# Antibody variants against a Hypocreales DUF718 domain protein

This site on a DUF718 domain protein from Hypocreales poses two chemical problems at once. A helix carries a glutamate among largely nonpolar side chains, so a binder must accommodate a charge while covering a greasy surface. Beside it runs a loop rich in small residues, which offers backbone groups and little side-chain bulk.

The target sequence: MWQPTSPTSEEPAPTAPHGHARTLSMKQKNPGRWFGQVIRLKKDRVDEYKACHAKVWPEVLKQIKDCGIEDYSIFYDDSLGLLFATFRYIGYDYAGDMEKMAGNPKVREWWKMTDSMQESLVEGAVSSEAGTPSWWKPMEQVFFQP

The starting antibody Fv: VH: QVQLQESGPGLVKPSETLSLTCTVSGFSIDDYFWHWVRQAPGKGLEWLGVIKSPDNTYYNTPFTSRLTISVDTSKNQFSLKLSSVTAADTAVYYCARQYWIYFDHWGQGTLVTVSS VL: EIVLTQSPDFQSVTPKEKVTITCRASQSVDGYLHWYQQKPDQSPKLLIKHASTLLSGIPSRFSGSGSGTDFTLTINSLEAEDAATYYCQQGLTLPMTFGQGTKLEIK

The predicted pose of the binder on its target:
Amino acid sequence: MWQPTSPTSEEPAPTAPHGHARTLSMKQKNPGRWFGQVIRLKKDRVDEYKACHAKVWPEVLKQIKDCGIEDYSIFYDDSLGLLFATFRYIGYDYAGDMEKMAGNPKVREWWKMTDSMQESLVEGAVSSEAGTPSWWKPMEQVFFQP
Amino acid sequence: QVQLQESGPGLVKPSETLSLTCTVSGFSIDDYFWHWVRQAPGKGLEWLGVIKSPDNTYYNTPFTSRLTISVDTSKNQFSLKLSSVTAADTAVYYCARQYWIYFDHWGQGTLVTVSS
Amino acid sequence: EIVLTQSPDFQSVTPKEKVTITCRASQSVDGYLHWYQQKPDQSPKLLIKHASTLLSGIPSRFSGSGSGTDFTLTINSLEAEDAATYYCQQGLTLPMTFGQGTKLEIK
Repeated sequence: MWQPTSPTSEEPAPTAPHGHARTLSMKQKNPGRWFGQVIRLKKDRVDEYKACHAKVWPEVLKQIKDCGIEDYSIFYDDSLGLLFATFRYIGYDYAGDMEKMAGNPKVREWWKMTDSMQESLVEGAVSSEAGTPSWWKPMEQVFFQP
Repeated sequence: QVQLQESGPGLVKPSETLSLTCTVSGFSIDDYFWHWVRQAPGKGLEWLGVIKSPDNTYYNTPFTSRLTISVDTSKNQFSLKLSSVTAADTAVYYCARQYWIYFDHWGQGTLVTVSS
Repeated sequence: EIVLTQSPDFQSVTPKEKVTITCRASQSVDGYLHWYQQKPDQSPKLLIKHASTLLSGIPSRFSGSGSGTDFTLTINSLEAEDAATYYCQQGLTLPMTFGQGTKLEIK
């Protein structure tokens, strides 16, 4: 997890290829910082959850990319009933990008569906749309090797 | 245009219940989360709690035993009840609308004095 | 609970001078830090959201910076109407919390 006094990770993204000369955006120059999150998945909704993530709505994928989220991966442990997510944020205004995410009607519709399959581990959390507190529980990064 | 207006008695006796209502116009109360914030004379802002739906509230720790926030959707209002008040509960009480993670609209505030 | 500590508590300033107010969080708030202005006998008014984004209609002499735990509100050239109390607020966790406030007076 990033430290309280360190606003961004200075370490490069582990896998993004940065090859030939291309039109660059300001987001491509930010090495980014990593997030880790955890949430419980309802046991009777596992197959449904996997099915909807096999074909995520294009509008949701576009918003994720437009908000500077890269390398987004979700892992599932059946014995624990937990989903673990990681992603690299390459933008400059995380809070503003998350507000933009929440303002997209298709993202809100997607969240309603996926929230219904999940149980938050965060006290006071009611939904992804609520903003405060986080629906997914943030995790501390304890190691990173670029 | 969005407006929030606090109303209720300005004077409450010690040990009784402080009761306030916030009337919301310009928006449906069902579309947002609604907060109470107070400010003792000459002091800073103190967050009291939020109502996110009729069945979902969250109260600041010092108030969990005394505070009830409720909503009346038919009147587009939400309310605060604070039981067993003392002089320390004398304050200007504000209602506020949460937009995402901040407060973008506030009522004008109402002074409640707790006095014998 | 995330505690926000503002500095200074009070400052008397000359018009047109630069003013800097700080807000320090007891743990990271990830840019979920907002600034409010409260003039005497008025309700708070949101000035800056997400540490650095000015709300529509707020004069450009106001700016915000910082992330994580250390945040700054700057008034680049103070105007008389800026005499007010300023509060930071975090929106990352419940309970939402405010700094204790910084009162600015005009000399």

Residues are numbered sequentially along each chain, rather than by an antibody convention. All structures and changes in binding described here are computed predictions, and none has been measured.

In the starting model, light-chain Tyr32, Lys49 and His50 meet the target helix around Tyr94 to Ala102, along with heavy-chain Trp100 and Tyr102. The heavy-chain CDRs and light-chain CDR3 share the target loop from Glu123 to Pro133. Each variant is compared with the parent sequence, meaning the best design up to that point.

## The light-chain face

Light-chain His50Gln/Leu92Trp scores far below the starting sequence. Originally, His50 in CDR2 rests against target Ala95, Gly96 and Glu99 and hydrogen-bonds to the glutamate, while Leu92 in CDR3 only grazes target Thr132 and Pro133. The variant cannot be placed reliably on the target. Either losing the imidazole or adding a bulky indole could be responsible.

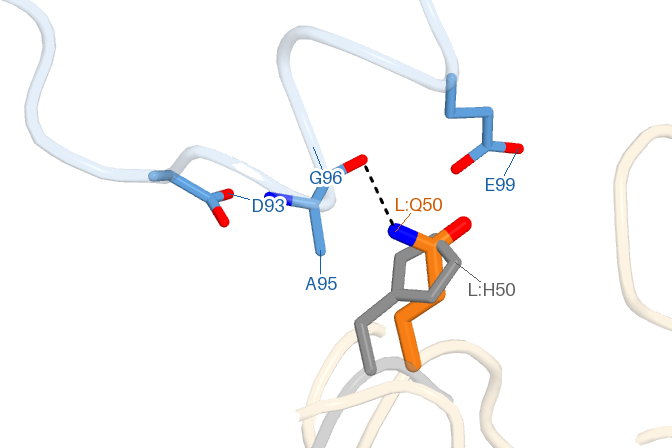
Light-chain His50Gln is shown with the old side chain in gray, the new one in orange, and target Asp93, Ala95, Gly96 and Glu99 in blue. Dashes in these pictures mark polar contacts in a single prediction; a bond that most other predictions lack is treated as absent in the text.

Heavy-chain Asn56Ser combined with light-chain Gly91Gln also comes out far behind in the prediction. Ser56 gives up the asparagine's contact with target Val126, while Gln91 keeps the glycine's backbone hydrogen bond to target Thr132. The antibody shifts, and among the losses is the salt bridge from light-chain Asp30 to target Arg33. A side chain at position 91 may crowd the loop, although this pair does not separate the two effects.

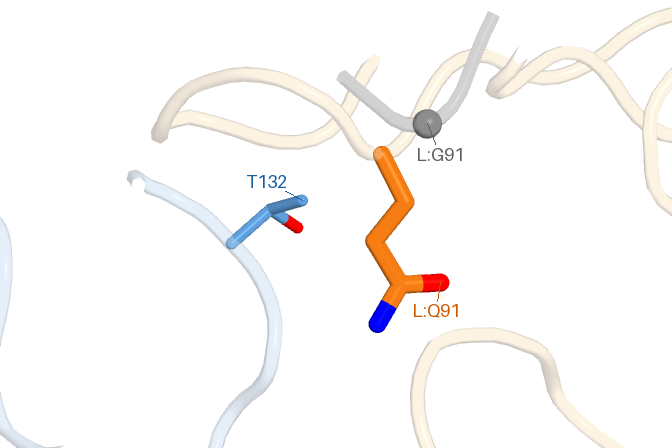
Light-chain Gly91Gln is shown beside target Thr132.

Light-chain Gln27Phe leaves the prediction essentially unchanged. Neither side chain at this CDR1 position makes a lasting contact with the target, so the added ring apparently has nothing to grip. The starting sequence remains the parent.

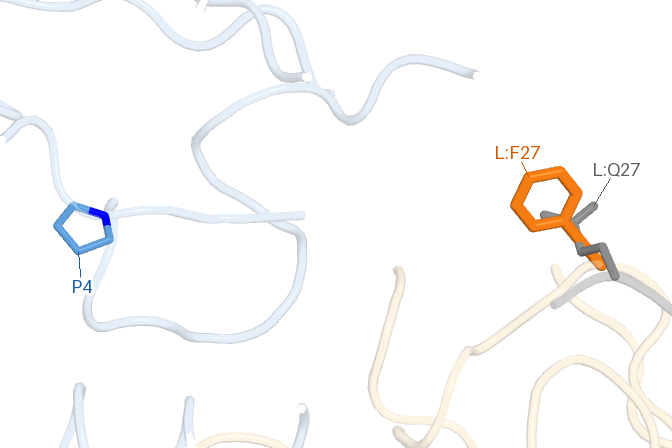
Light-chain Gln27Phe is shown with target Pro4.

Light-chain Tyr32Phe is computed to be favorable and becomes the parent sequence. Both rings lie against target Tyr94 and Ala95 from CDR1, so the contacts alone do not explain the gain. Plausibly, removing the hydroxyl spares the cost of burying a polar group against this nonpolar patch.

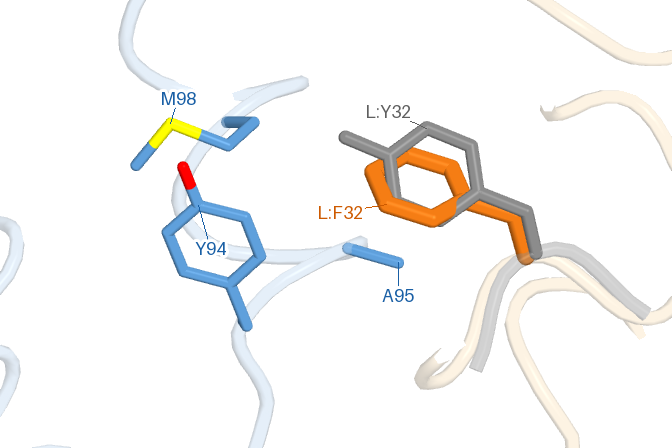
Light-chain Tyr32Phe is shown with target Tyr94, Ala95 and Met98.

With light-chain Lys49His, the design scores far below its new parent. This framework lysine forms a salt bridge with target Glu99, and the variant yields no trustworthy model of the complex. Histidine is shorter and mostly uncharged at neutral pH, so it probably cannot replace that pairing.

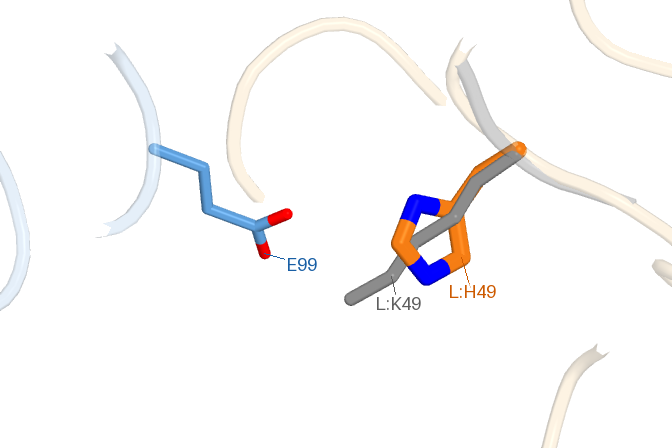
Light-chain Lys49His is shown near target Glu99, with the variant laid onto the earlier design's pose.

Light-chain Gly91Leu is computed to be strongly unfavorable. The glycine hydrogen-bonds through its backbone to target Thr132, whereas the leucine variant's position on the target is uncertain. Together with the glutamine result, this single substitution suggests that the backbone approaches too closely to leave room for a large side chain.

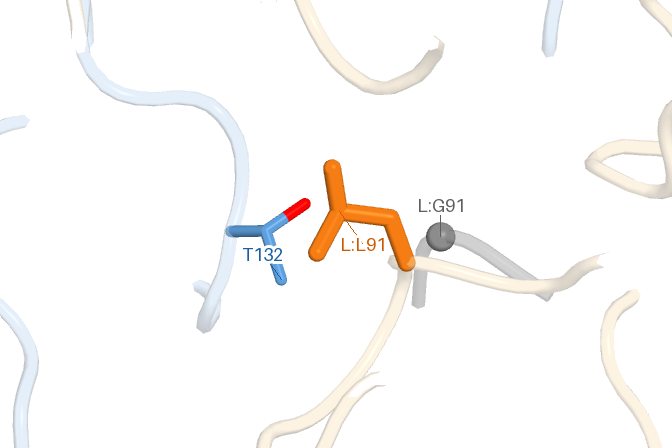
Light-chain Gly91Leu is shown near target Thr132, with the variant superimposed on the earlier design's pose.

## Around the target loop

Heavy-chain Phe33Tyr falls far behind the parent sequence in the prediction. The CDR1 ring keeps its contact with target Ala130 and also reaches Val126, but the antibody moves. Heavy-chain Lys52 loses its contact with target Val126 and its hydrogen bonds to the backbone of Gly124 and Thr132. The added hydroxyl may fit only by displacing the antibody along the loop.

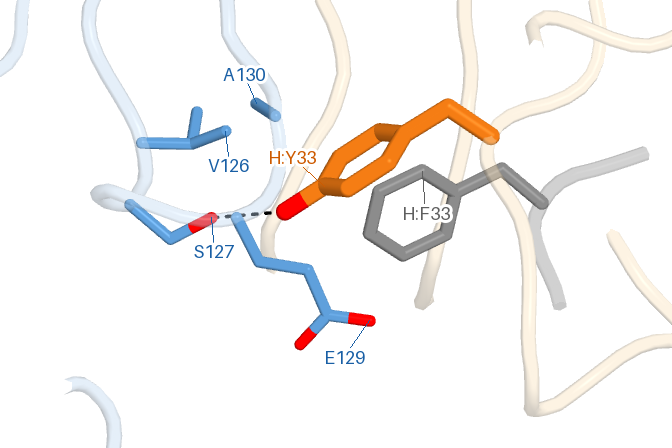
Heavy-chain Phe33Tyr is shown with target Val126, Ser127, Glu129 and Ala130.

Light-chain Leu94Ile scores below the parent sequence. Leucine in CDR3 covers both target Thr132 and Pro133, while isoleucine reaches only the proline. Other residues gain loop contacts, but heavy-chain Lys52 again loses its hold. Branching closer to the backbone seems to suit this surface less well, despite similar size and hydrophobicity.

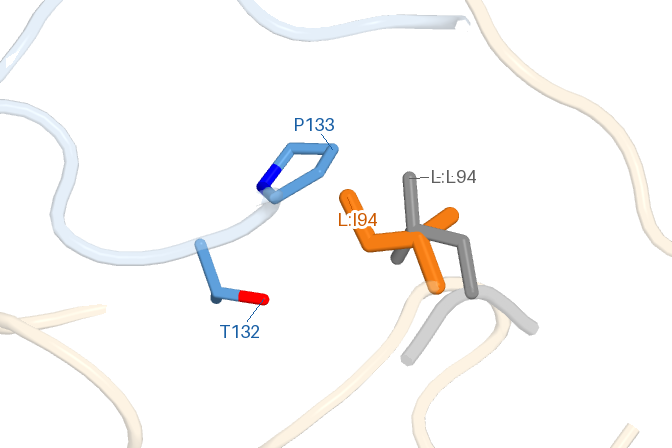
Light-chain Leu94Ile is shown with target Thr132 and Pro133, with the old binder laid onto the new pose.

Pairing heavy-chain Tyr99Phe with light-chain Leu94Arg is computed to be highly unfavorable. Either ring at heavy-chain position 99, in CDR3, only brushes target Glu99. Arg94 stays against target Pro133 but trades packing on Thr132 for a hydrogen bond to its backbone, and heavy-chain Lys52 loses the same loop contacts. The new bond may not repay the cost of confining a charged side chain, though the arginine is not tested alone.

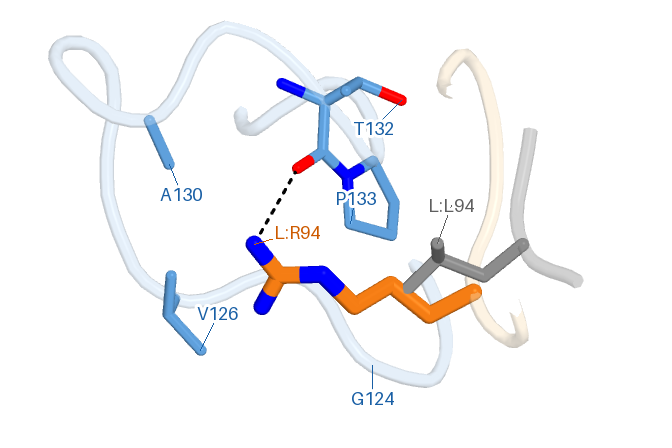
Light-chain Leu94Arg is shown with target Gly124, Val126, Ala130, Thr132 and Pro133.

## The helix and its border with the loop

Heavy-chain Trp100Phe comes out ahead in the prediction and joins light-chain Tyr32Phe in the parent sequence. The smaller CDR3 ring still lies on target Met98, Glu99 and Ala102 but no longer reaches Gly131. Light-chain Phe32 now meets target Met98. Heavy-chain Ile101 and the backbone of light-chain Leu92 engage target Thr132, while light-chain Met96 loses it. Phenylalanine appears large enough to cover the helix and may let its neighbors settle closer.

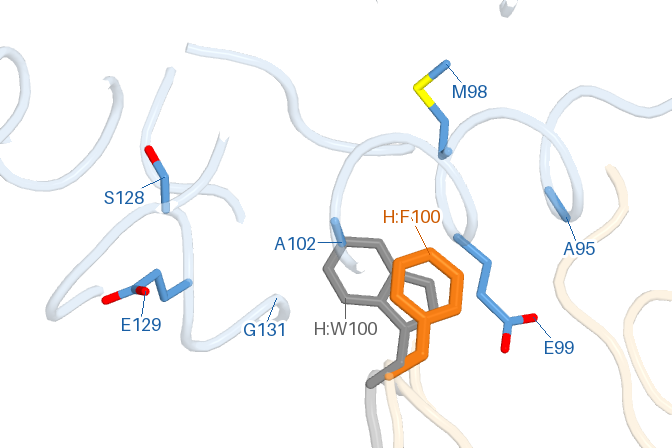
Heavy-chain Trp100Phe is shown with target residues including Met98, Glu99, Ala102 and Gly131.

Light-chain Phe32Met scores below this updated parent. Methionine retains the contacts with target Tyr94, Ala95 and Met98 but drops one with Pro4. Light-chain His50 also loses a hydrogen bond to the backbone of target Gly96. A rigid ring probably supports this patch better than a flexible chain.

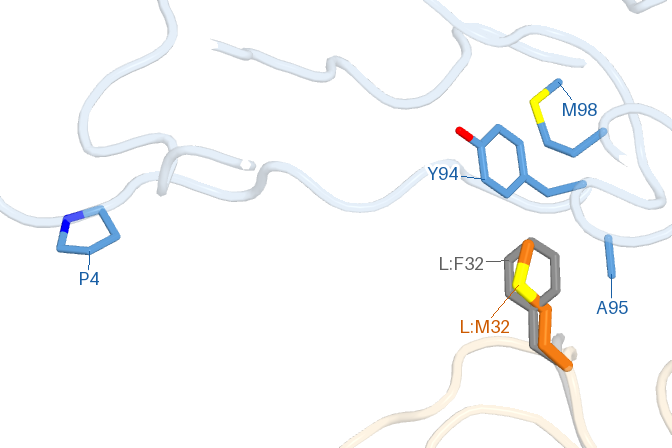
Light-chain Phe32Met is shown with target Pro4, Tyr94, Ala95 and Met98.

Light-chain Leu94Gln is computed to be unfavorable. Like isoleucine and arginine, glutamine stays against target Pro133 but does not reproduce leucine's packing on Thr132. No other contacts change here, which strengthens the inference that covering both residues matters.

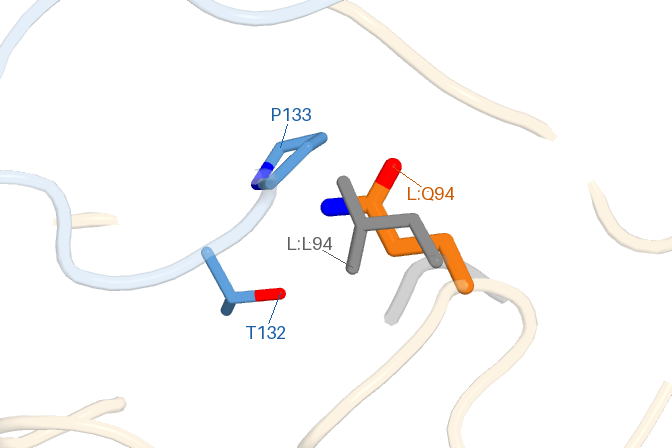
Light-chain Leu94Gln is shown beside target Thr132 and Pro133.

Heavy-chain Gln98Trp scores about level with the parent sequence and is not kept. The CDR3 glutamine hydrogen-bonds to the backbone of target Ala130, whereas tryptophan only skims Ala130 and Thr132. As the antibody shifts, heavy-chain Phe100 gains a backbone hydrogen bond with target Thr132, and light-chain His50 loses its bond to target Gly96. These and other exchanges may roughly cancel.

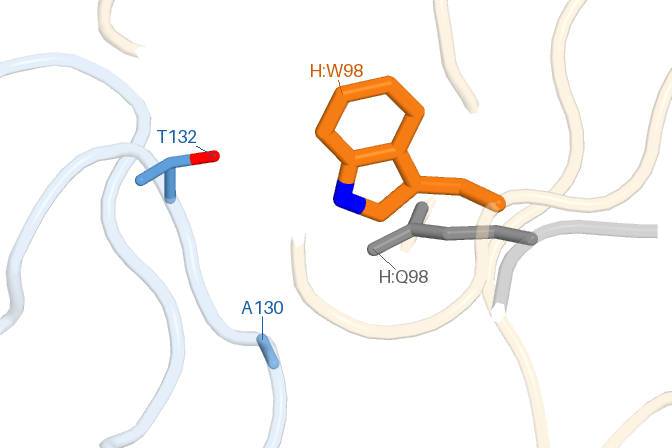
Heavy-chain Gln98Trp is shown with target Ala130 and Thr132.

Heavy-chain Asn56Ser/Ile101Thr scores above the parent sequence, and both substitutions are carried forward. Ser56 in CDR2 keeps the contact with target Val126, while Thr101 in CDR3 stays on Gly131 and releases Thr132. Heavy-chain Tyr58 gains target Glu123, heavy-chain Phe100 gains Gly131, and light-chain Leu94 gains Gly124, although some light-chain contacts with target Met98 and Thr132 lapse. Smaller side chains may let the loop seat better, but neither substitution can be credited alone.

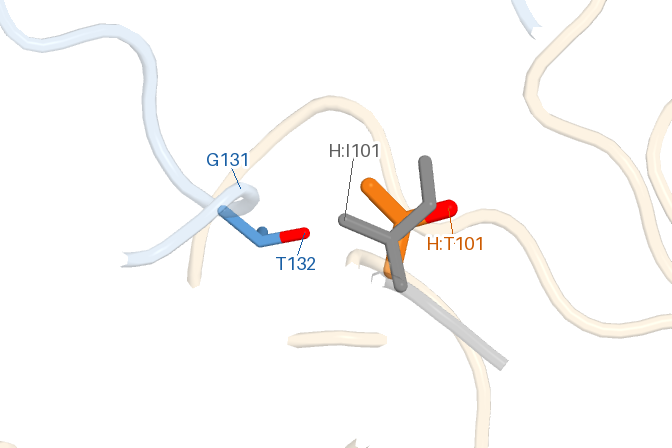
Heavy-chain Ile101Thr is shown with target Gly131 and Thr132.

Heavy-chain Tyr99Lys makes no appreciable difference to the prediction and is not retained. Like tyrosine, lysine has only marginal contact with target Glu99, and no salt bridge appears despite the opposite charges.

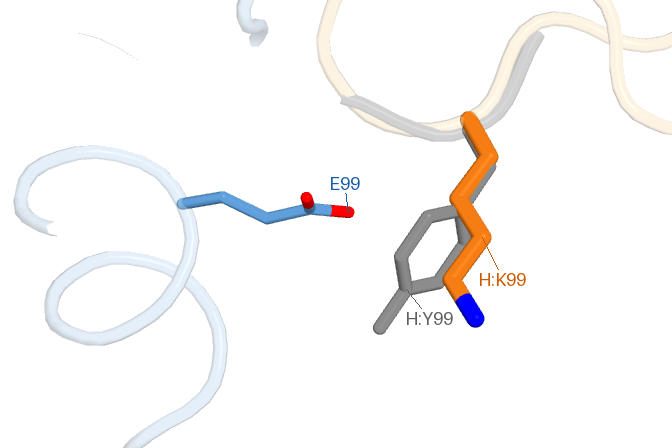
Heavy-chain Tyr99Lys is shown near target Glu99.

## The interface as a whole

The best design combines light-chain Tyr32Phe with heavy-chain Asn56Ser/Trp100Phe/Ile101Thr. It scores far above the start, and its interface is predicted with confidence.

Its sequence: VH: QVQLQESGPGLVKPSETLSLTCTVSGFSIDDYFWHWVRQAPGKGLEWLGVIKSPDSTYYNTPFTSRLTISVDTSKNQFSLKLSSVTAADTAVYYCARQYFTYFDHWGQGTLVTVSS VL: EIVLTQSPDFQSVTPKEKVTITCRASQSVDGFLHWYQQKPDQSPKLLIKHASTLLSGIPSRFSGSGSGTDFTLTINSLEAEDAATYYCQQGLTLPMTFGQGTKLEIK

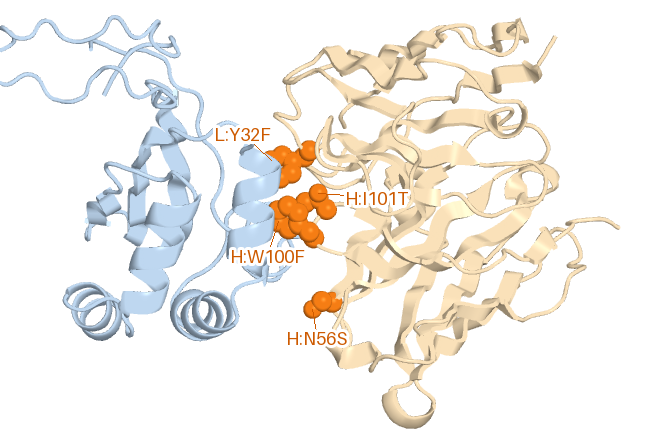
The whole final complex is shown with the target in pale blue, the binder in pale orange, and side chains that differ from the start as orange spheres.

On the helix, the predictions favor polar partners for target Glu99: a salt bridge from light-chain Lys49 and hydrogen bonds from light-chain His50 and heavy-chain Tyr102. Around them, phenylalanine is preferred to tyrosine or methionine at light-chain position 32, and to tryptophan at heavy-chain position 100. Light-chain Asp30 pairs with target Arg33 in the model, though its contribution is untested.

Along the loop, the predictions favor a close fit, with light-chain Gly91 at target Thr132, light-chain Leu94 across Thr132 and Pro133, and heavy-chain Phe33 on Val126 and Ala130. The small, polar heavy-chain Ser56 and Thr101 are favored as a pair. The substitutions tried at light-chain position 27 and the single changes at heavy-chain positions 98 and 99 offer no clear gain. To preserve predicted binding, avoid removing the charge at light-chain position 49, adding bulk at 91, reshaping the leucine at 94, or putting a hydroxyl on heavy-chain Phe33.